Design review of a minibinder against a bacterial aldo/keto reductase

The target was a bacterial aldo/keto reductase.

Target sequence: MNYTRLGRSGLKVSRIALGCMTYGDPQWRDWVLDEDASRPFFQRALELGINFFDTADMYSLGRSEEITGRALWELARREDVVLATKVAAPMGPGANNVGLSRKHIMDAAHTSLKRLGTDYIDLYQIHSRDPYTPMDETLEALHDLVKGM

Starting binder sequence: MNPNYRLEVFVDEDGNYVVLLFRKDPKTGEFRAVVKITVSEKDDADFIVKYFRRKFKVKVIIH

Backbone model:
Amino acid sequence: MNYTRLGRSGLKVSRIALGCMTYGDPQWRDWVLDEDASRPFFQRALELGINFFDTADMYSLGRSEEITGRALWELARREDVVLATKVAAPMGPGANNVGLSRKHIMDAAHTSLKRLGTDYIDLYQIHSRDPYTPMDETLEALHDLVKGM
Amino acid sequence: MNPNYRLEVFVDEDGNYVVLLFRKDPKTGEFRAVVKITVSEKDDADFIVKYFRRKFKVKVIIH
């Protein structure tokens, strides 16, 4: 397995990452695998030298993060894994269950840590814009999370 | 200027603007990426850079 640095940093990640959208709850999407079907993929990824695992809180409405954490900590040490997750874009009803407000970011990060079964996330990601939250609120929340991590 | 943080900006293969926030590990002195923000509009990327530069005094590198 070849390794590269994430940006201009000391963090080495495998050139191949395991994207975890497929590991979750088949009721969310019919092509999604349940936990038992998913576990061998985590074992095989680790055997191949993959150390970068990329999930999101919206994947199977949190089930992907739970499955990822349970599989990884059974099979690997936390310090040997680079774990990335995402706070989800707005995806339907529920006033505060979506978006990039400070409240949602702080709550979502805490809940992601619980689902993943760890006390830190290596890389926290945002892929979308929340048109209802001033961008400075979002950026301040992210900065405060990094200071607390 | 805050020496414990650094911001880097680049354009990915899809033409999106990627902003990476790095934090210095106090034990090793190495910078590690901790936040990744991907936006499609240059104006949004410019706002993020300006905010971090002004409010948090972060050194910014644009690729």
């Amino acid at each position: 397995m070849n390794y590269t640095r994430l940006g201009r940093s000391g963090l080495k990640v495998s050139r191949i990452a395991l994207g975890c959208m497929t590991y979750g709850d088949p009721q969310w999407r019919d092509w999604v695998l349940d936990e038992d079907a998913s576990r061998p993929f985590f074992q095989r990824a680790l055997e191949l030298g993959i150390n970068f695992f990329d999930t999101a809180d919206m994947y199977s409405l949190g089930r992907s993060e739970e499955i990822t954490g349970r599989a990884l900590w059974e099979l690997a040490r936390r310090e040997d894994v680079v774990l990335a997750t995402k706070v989800a874009a707005p995806m339907g009803p529920g006033a505060n269950n979506v978006g990039l407000s400070r409240k949602h970011i702080m709550d979502a990060a805490h809940t992601s840590l619980k689902r993943l079964g760890t006390d830190y996330i290596d890389l926290y990601q945002i892929h979308s814009r929340d048109p209802y939250t001033p961008m400075d609120e979002t950026l301040e929340a992210l900065h405060d999370l990094v200071k607390g991590m | 200027m805050n020496p414990n943080y650094r911001l880097e900006v680049f354009v990915d293969e899809d033409g999106n603007y990627v902003v990476l926030l790095f934090r210095k590990d106090p034990k090793t002195g190495e910078f590690r990426a901790v936040v990744k923000i991907t936006v499609s509009e240059k104006d949004d990327a410019d706002f993020i850079v300006k905010y971090f530069r002004r409010k948090f005094k972060v050194k910014v590198i644009i690729h």

All structures and binding effects were predicted by computation, and none was measured.

Trial 1 applied V35K/I37N to the starting design, the first reference. In binder strand 3, V35 grazed target L123, Y124, L142 and V146, and I37 rested on L142. Predicted binding strength shrank sharply. The variant could not be placed confidently on the target, probably because charged and polar side chains suited this greasy surface poorly.

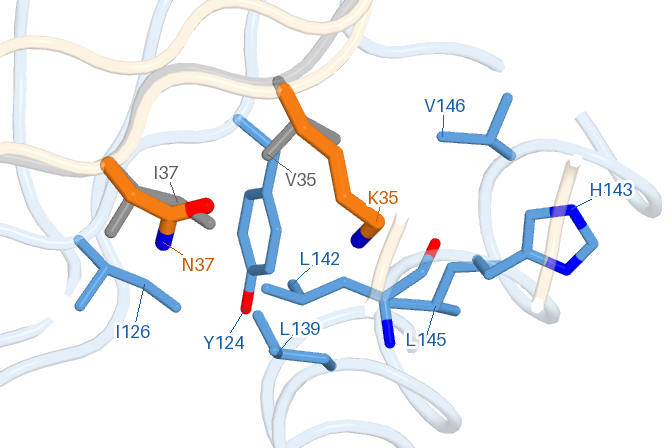
V35K/I37N overlaid on the reference pose near target Y124, L142 and V146, with old side chains gray, new ones orange and target residues blue. Dashes in these pictures mark polar contacts in a single prediction; the text counts only contacts that most of the models share.

Trial 2 was R32I/Y51D. Binder R32 formed a salt bridge with target D122, while Y51, on the helix, lay against target D136 and L139. The model expected binding to fall. I32 only brushed target S9 and L11, and D51 kept just L139. Losing the salt bridge could have been responsible, as could replacing a ring with an acid near target D136 and E140.

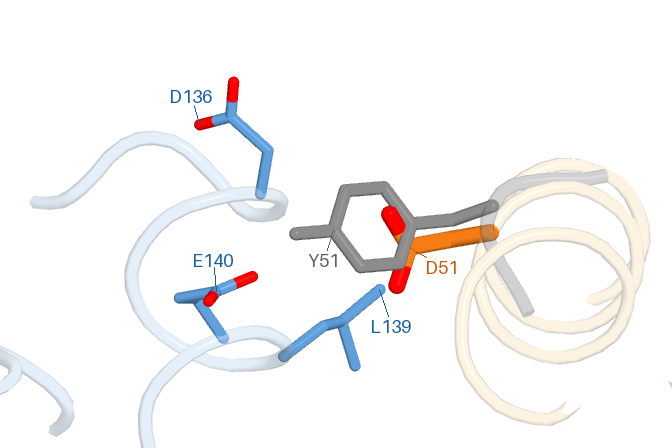
Y51D beside target D136, L139 and E140.

Trial 3, A33L/V35M, enlarged two strand 3 residues: A33, which touched target L6, and the loosely engaged V35. Our model estimated that the pair diminished binding. L33 added target L123 and M35 met L142 and V146, but binder K36 and T38 lost their packing against target Q125 and H127. The extra bulk may have unseated the strand.

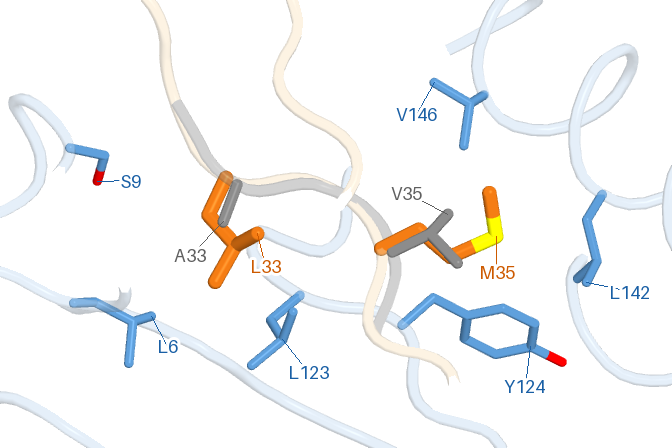
A33L/V35M among target L6, L123, L142 and V146.

Trial 4 was F22L/F47I. F22, in binder strand 2, covered target G7 and S9, and the helix residue F47 covered target M135, D136 and L139. Predicted binding was essentially unchanged, and the reference stayed. L22 retained only S9 and I47 only M135, suggesting that the rings were dispensable or that new contacts from binder E8 and L20 compensated.

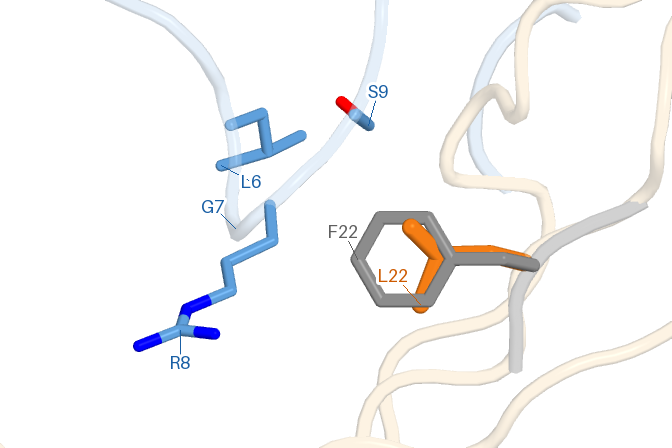
F22L beside the target loop from L6 to S9.

Trial 5 was E8D/F56N. E8, in binder strand 1, leaned on target R8, and F56, on the helix, met target H143. The variant was expected to bind about as strongly and was not kept. D8 had no lasting contact, while N56 stayed against H143 and added a hydrogen bond that may have offset the losses.

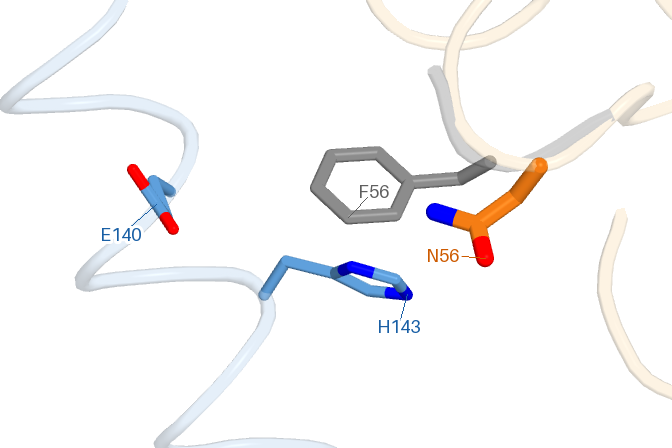
F56N near target E140 and H143.

Trial 6, F47M/F52K, replaced two rings on the binder helix: F47, against target M135, D136 and L139, and F52, against L139 and H143. The modelled grip was about the same, so the reference stood. M47 touched only M135, and K52 hydrogen-bonded to H143. That histidine apparently accepted polar partners as well as aromatic ones.

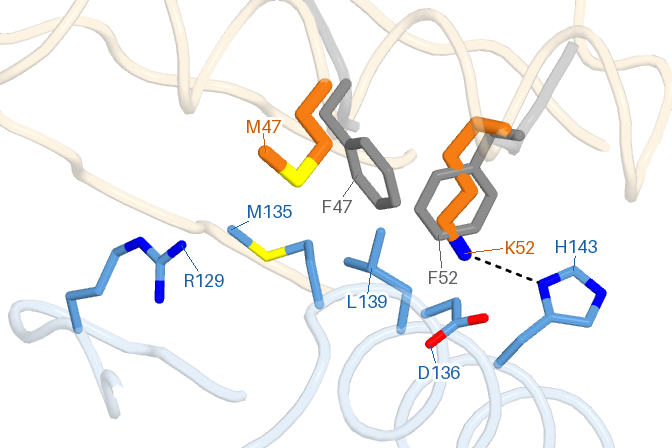
F47M/F52K facing target M135, D136, L139 and H143.

Trial 7 was E8F/R23W. Binder E8 touched target R8, while R23, in strand 2, lay on target V146 and hydrogen-bonded to the backbone of V146 and M149. Computed binding strength declined. F8 found no steady partner, and W23 merely rested on M149. The loss of arginine's backbone bonds was a plausible cause, though neither mutation was tested alone.

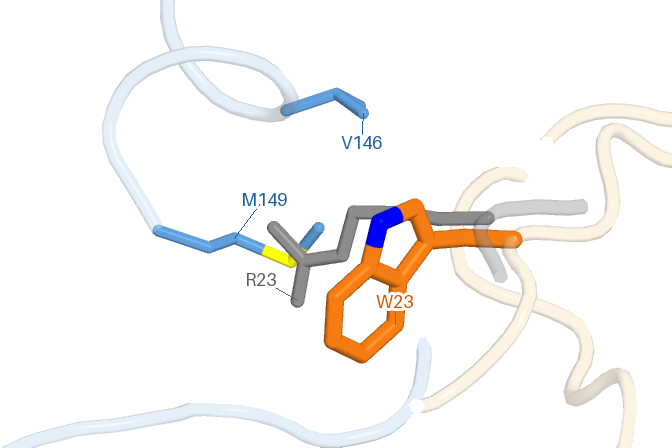
R23W beside target V146 and M149.

Trial 8 was F56W/I61Y. Binder F56 sat against target H143, and I61, in strand 4, had no stable target contact. The model expected binding to hold, and neither mutation was retained. W56 hydrogen-bonded to H143 and reached target V146, while Y61 stayed uninvolved. The added contacts brought no evident benefit.

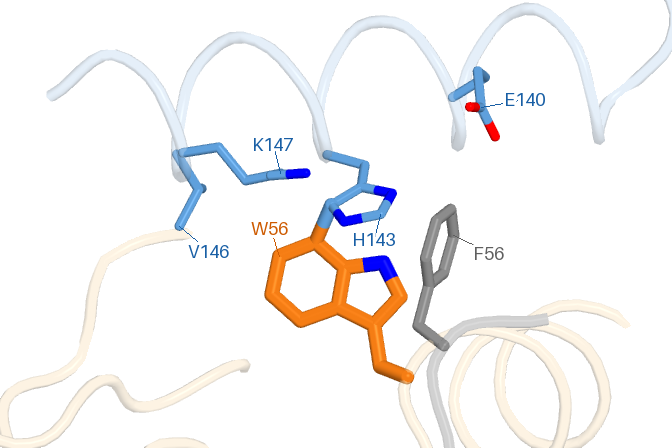
F56W near target H143, V146 and K147.

Trial 9, Y5L/Y51F, replaced two binder tyrosines: Y5 in strand 1, which touched target V146, and Y51, which touched target D136 and L139. Our model estimated that this boosted binding, and the variant became the reference. L5 only skimmed target H143 and V146, while F51 extended its contacts to E140. Binder V35 also settled onto target L142, and binder K55 formed a salt bridge with E140. The smaller residue at position 5 may have let the binder seat better, but its share was not isolated.

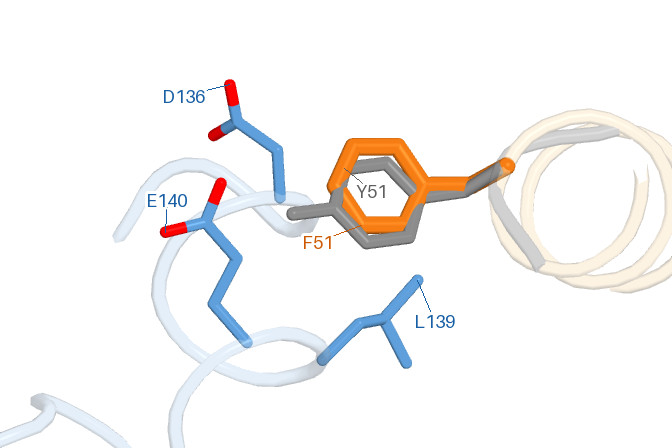
Y51F against target D136, L139 and E140.

Trial 10 was K36E/H63Q. Binder K36 touched target L123 and paired its backbone with Y124 and I126, while the binder's terminal H63 rested on target R8. Introduced into the reference, the mutations improved predicted binding, and both were carried forward. E36 kept the strand pairing and added hydrogen bonds to target Q125 and H127, whereas Q63 scarcely reached R8. The carboxylate, a good hydrogen bond acceptor, seemed the likelier contributor.

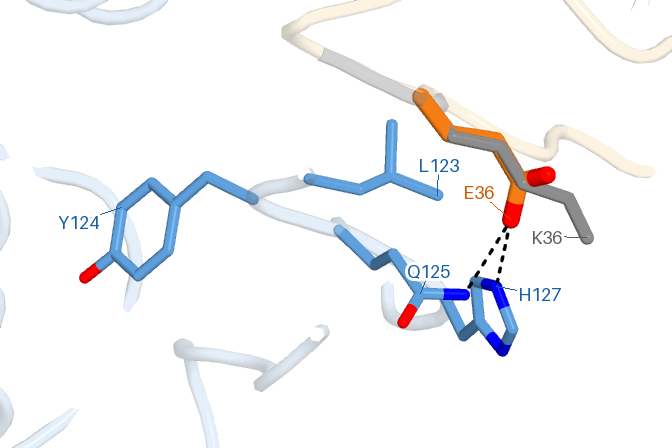
K36E alongside target L123, Y124, Q125 and H127.

Trial 11 was V34L/D44L. Binder V34 paired with the backbone of target Y124 and touched V146. On the binder helix, D44 formed a salt bridge with target R129 and touched M135. The variant was predicted to bind less strongly. L34 additionally reached target M149, while L44 lay against R129 and M135 with no charge to offer. The lost ion pair may have outweighed the added hydrophobic contact.

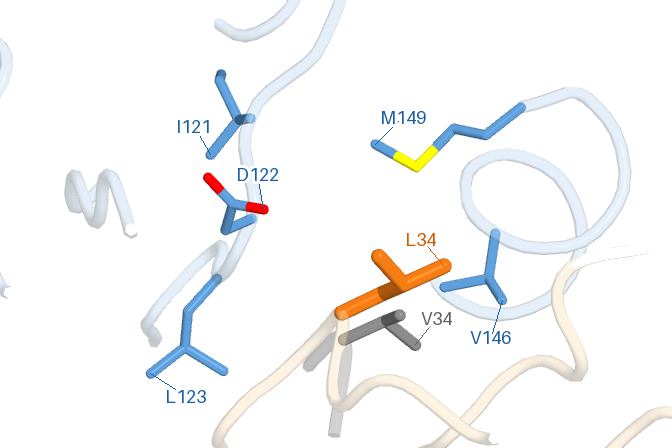
V34L near target L123, V146 and M149.

Trial 12, A33T/D44E, changed the binder alanine against target L6 and the aspartate paired with target R129. In the model, this binder gripped the target less well. T33 hydrogen-bonded to the L6 backbone and touched target L123, and E44 preserved the salt bridge, but binder E8 lost its bond to the target R8 backbone. Threonine may have disturbed the fit against the loop, or the longer acid may have paired less comfortably.

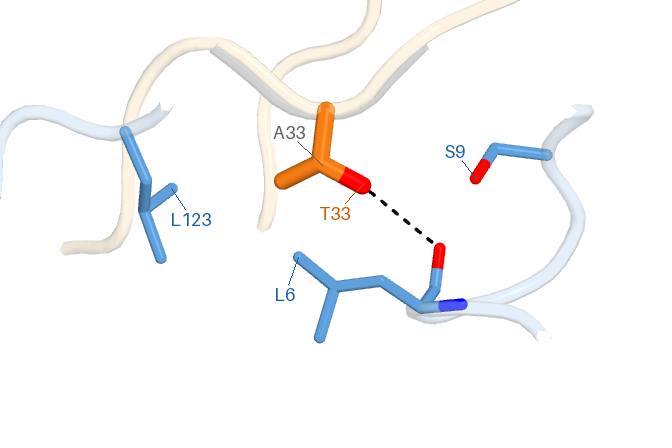
A33T among target L6, S9 and L123.

Trial 13 was R23H/I48G. Binder R23 bonded to the target V146 backbone and lay against V146 and M149, while I48, on the helix, contacted target M135 and L139. Predicted binding strength dropped steeply. H23 kept only its packing against V146, and G48 hardly reached either former partner. Glycine probably left a cavity and loosened the helix, compounding the lost hydrogen bond.

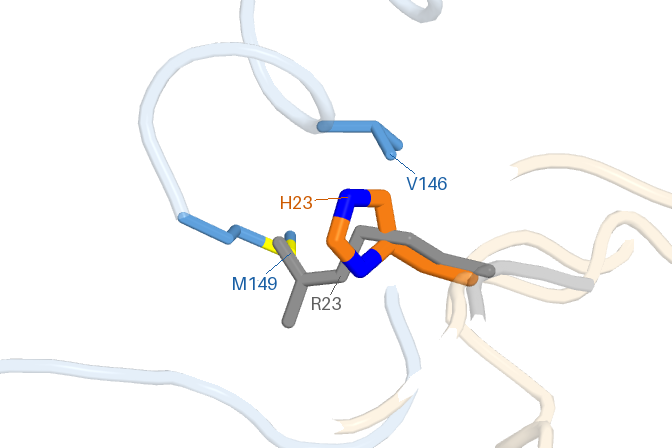
R23H beside target V146 and M149.

Trial 14 was E8Q/E30Y. Binder E8 touched target R8 and bonded to its backbone, and E30, in strand 3, lay on target G10. The model expected binding to fall. Q8 kept both interactions and added target G7, and Y30 still met G10. The contacts did not explain the decline, although removing two negative charges near R8 might have mattered.

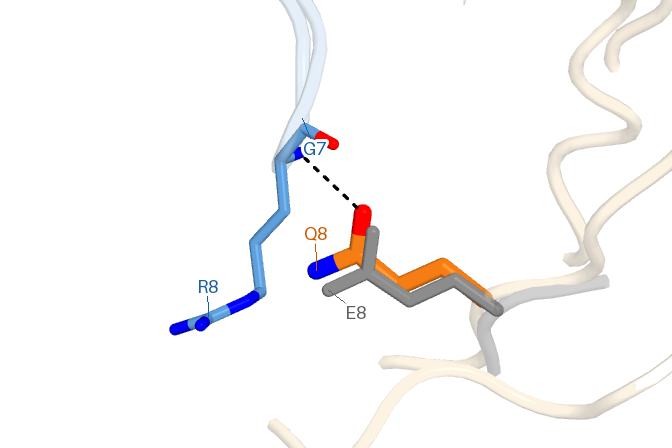
E8Q next to target G7 and R8.

Trial 15 was A33P/F51Y. Binder A33 touched target L6, and F51 covered target D136, L139 and E140. Our model estimated that the pair strengthened binding, making this the new reference. P33 contacted target L11 as well as L6, the restored Y51 hydrogen-bonded to E140, and binder F56 reached L139. Compact, nonpolar proline may have fitted where leucine and threonine had not, though the tyrosine hydroxyl could also have contributed.

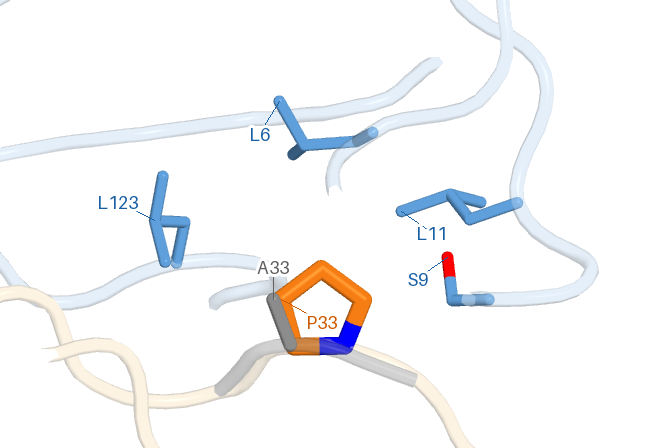
A33P among target L6, S9, L11 and L123.

Trial 16 was E8D/Y51F. Binder E8 rested on target R8, and Y51 lay along target D136, L139 and E140, hydrogen-bonding to the last. With these mutations in the reference, predicted binding was greatly weakened. D8 only grazed R8, and F51 kept its packing without the hydrogen bond. Binder R6 lost its bond to the R8 backbone, and binder F47 and F56 lost contacts on the target helix. Each mutation had appeared earlier without evident harm, so the cost probably depended on their combination or on the changed background.

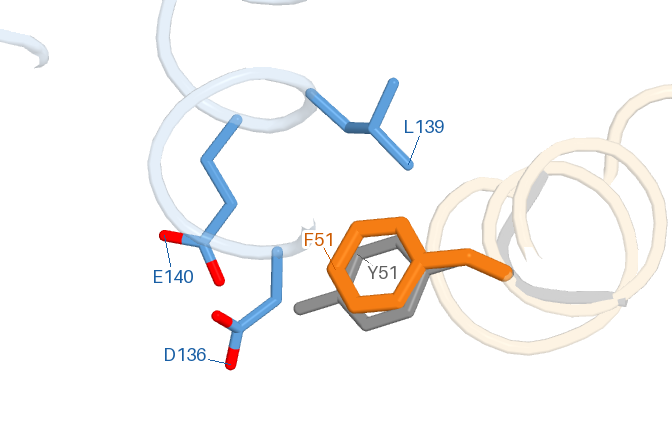
Y51F facing target D136, L139 and E140.

Trial 17 was L5Y/V35L. Binder L5 lightly touched target H143 and V146, and V35 sat on target L142. The variant was expected to bind far less strongly. Y5 met target V146 and K147, and L35 spread over Y124, L142 and V146. However, binder R23 lost its packing against V146, binder K55 lost its salt bridge to target E140, and the hydrogen bond from binder Y51 moved to the E140 backbone. Crowding around V146 may have shifted the interface.

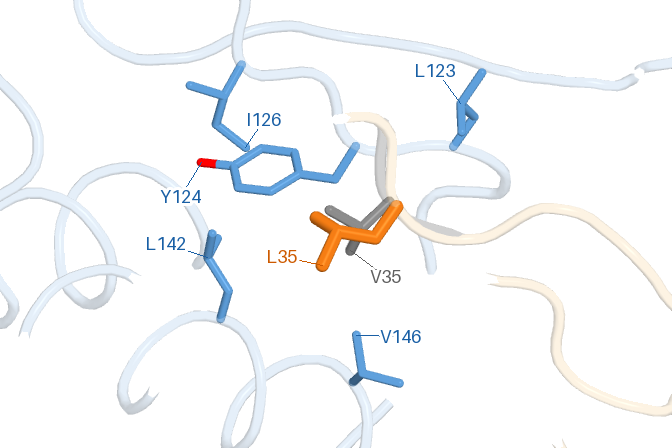
V35L among target Y124, L142 and V146.

The best design was that of trial 15, which carried Y5L/A33P/K36E/H63Q relative to the start. It was predicted to bind far better than the starting design, with a confidently modelled interface.

Final binder sequence: MNPNLRLEVFVDEDGNYVVLLFRKDPKTGEFRPVVEITVSEKDDADFIVKYFRRKFKVKVIIQ

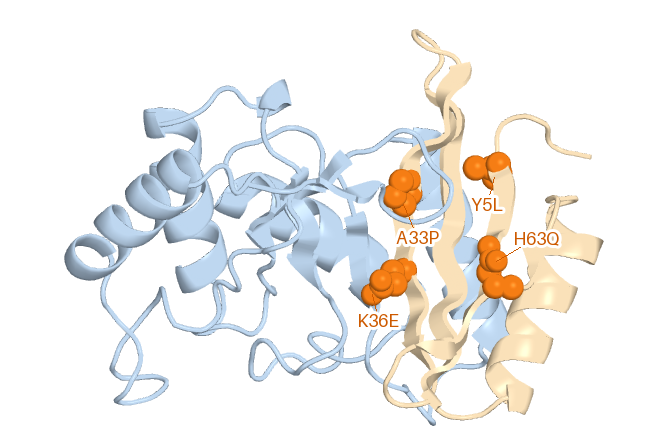
The final complex, with the target pale blue, the binder pale orange and the side chains of Y5L/A33P/K36E/H63Q as orange spheres.

The predictions favored an interface built on binder strand 3, with the backbones of F31, V34, E36 and T38 bonded to target G10, Y124 and I126. Because mutations always came in pairs, the side-chain preferences remained inferences. Along that strand they pointed to proline at 33 against target L6 and L11, valine at 35 and isoleucine at 37 against L142, and glutamate at 36 for Q125 and H127. On the binder helix they favored aspartate at 44 for target R129, a hydrophobic residue at 48 for M135 and L139, and tyrosine at 51 with lysine at 55 for E140. Arginine at binder position 23 suited the backbone of target V146 and M149, and leucine appeared preferable to tyrosine at position 5.

Binder positions 22, 47, 52 and 56 tolerated the substitutions tried in the starting design. The predictions argued against polar residues at 35 and 37, extra bulk at 35, glycine at 48, and replacing R23 or D44, and no variant that replaced E8 came out ahead. Overall, they favored a close hydrophobic fit that preserved the surrounding hydrogen bonds and salt bridges over larger side chains that simply touched more of the target.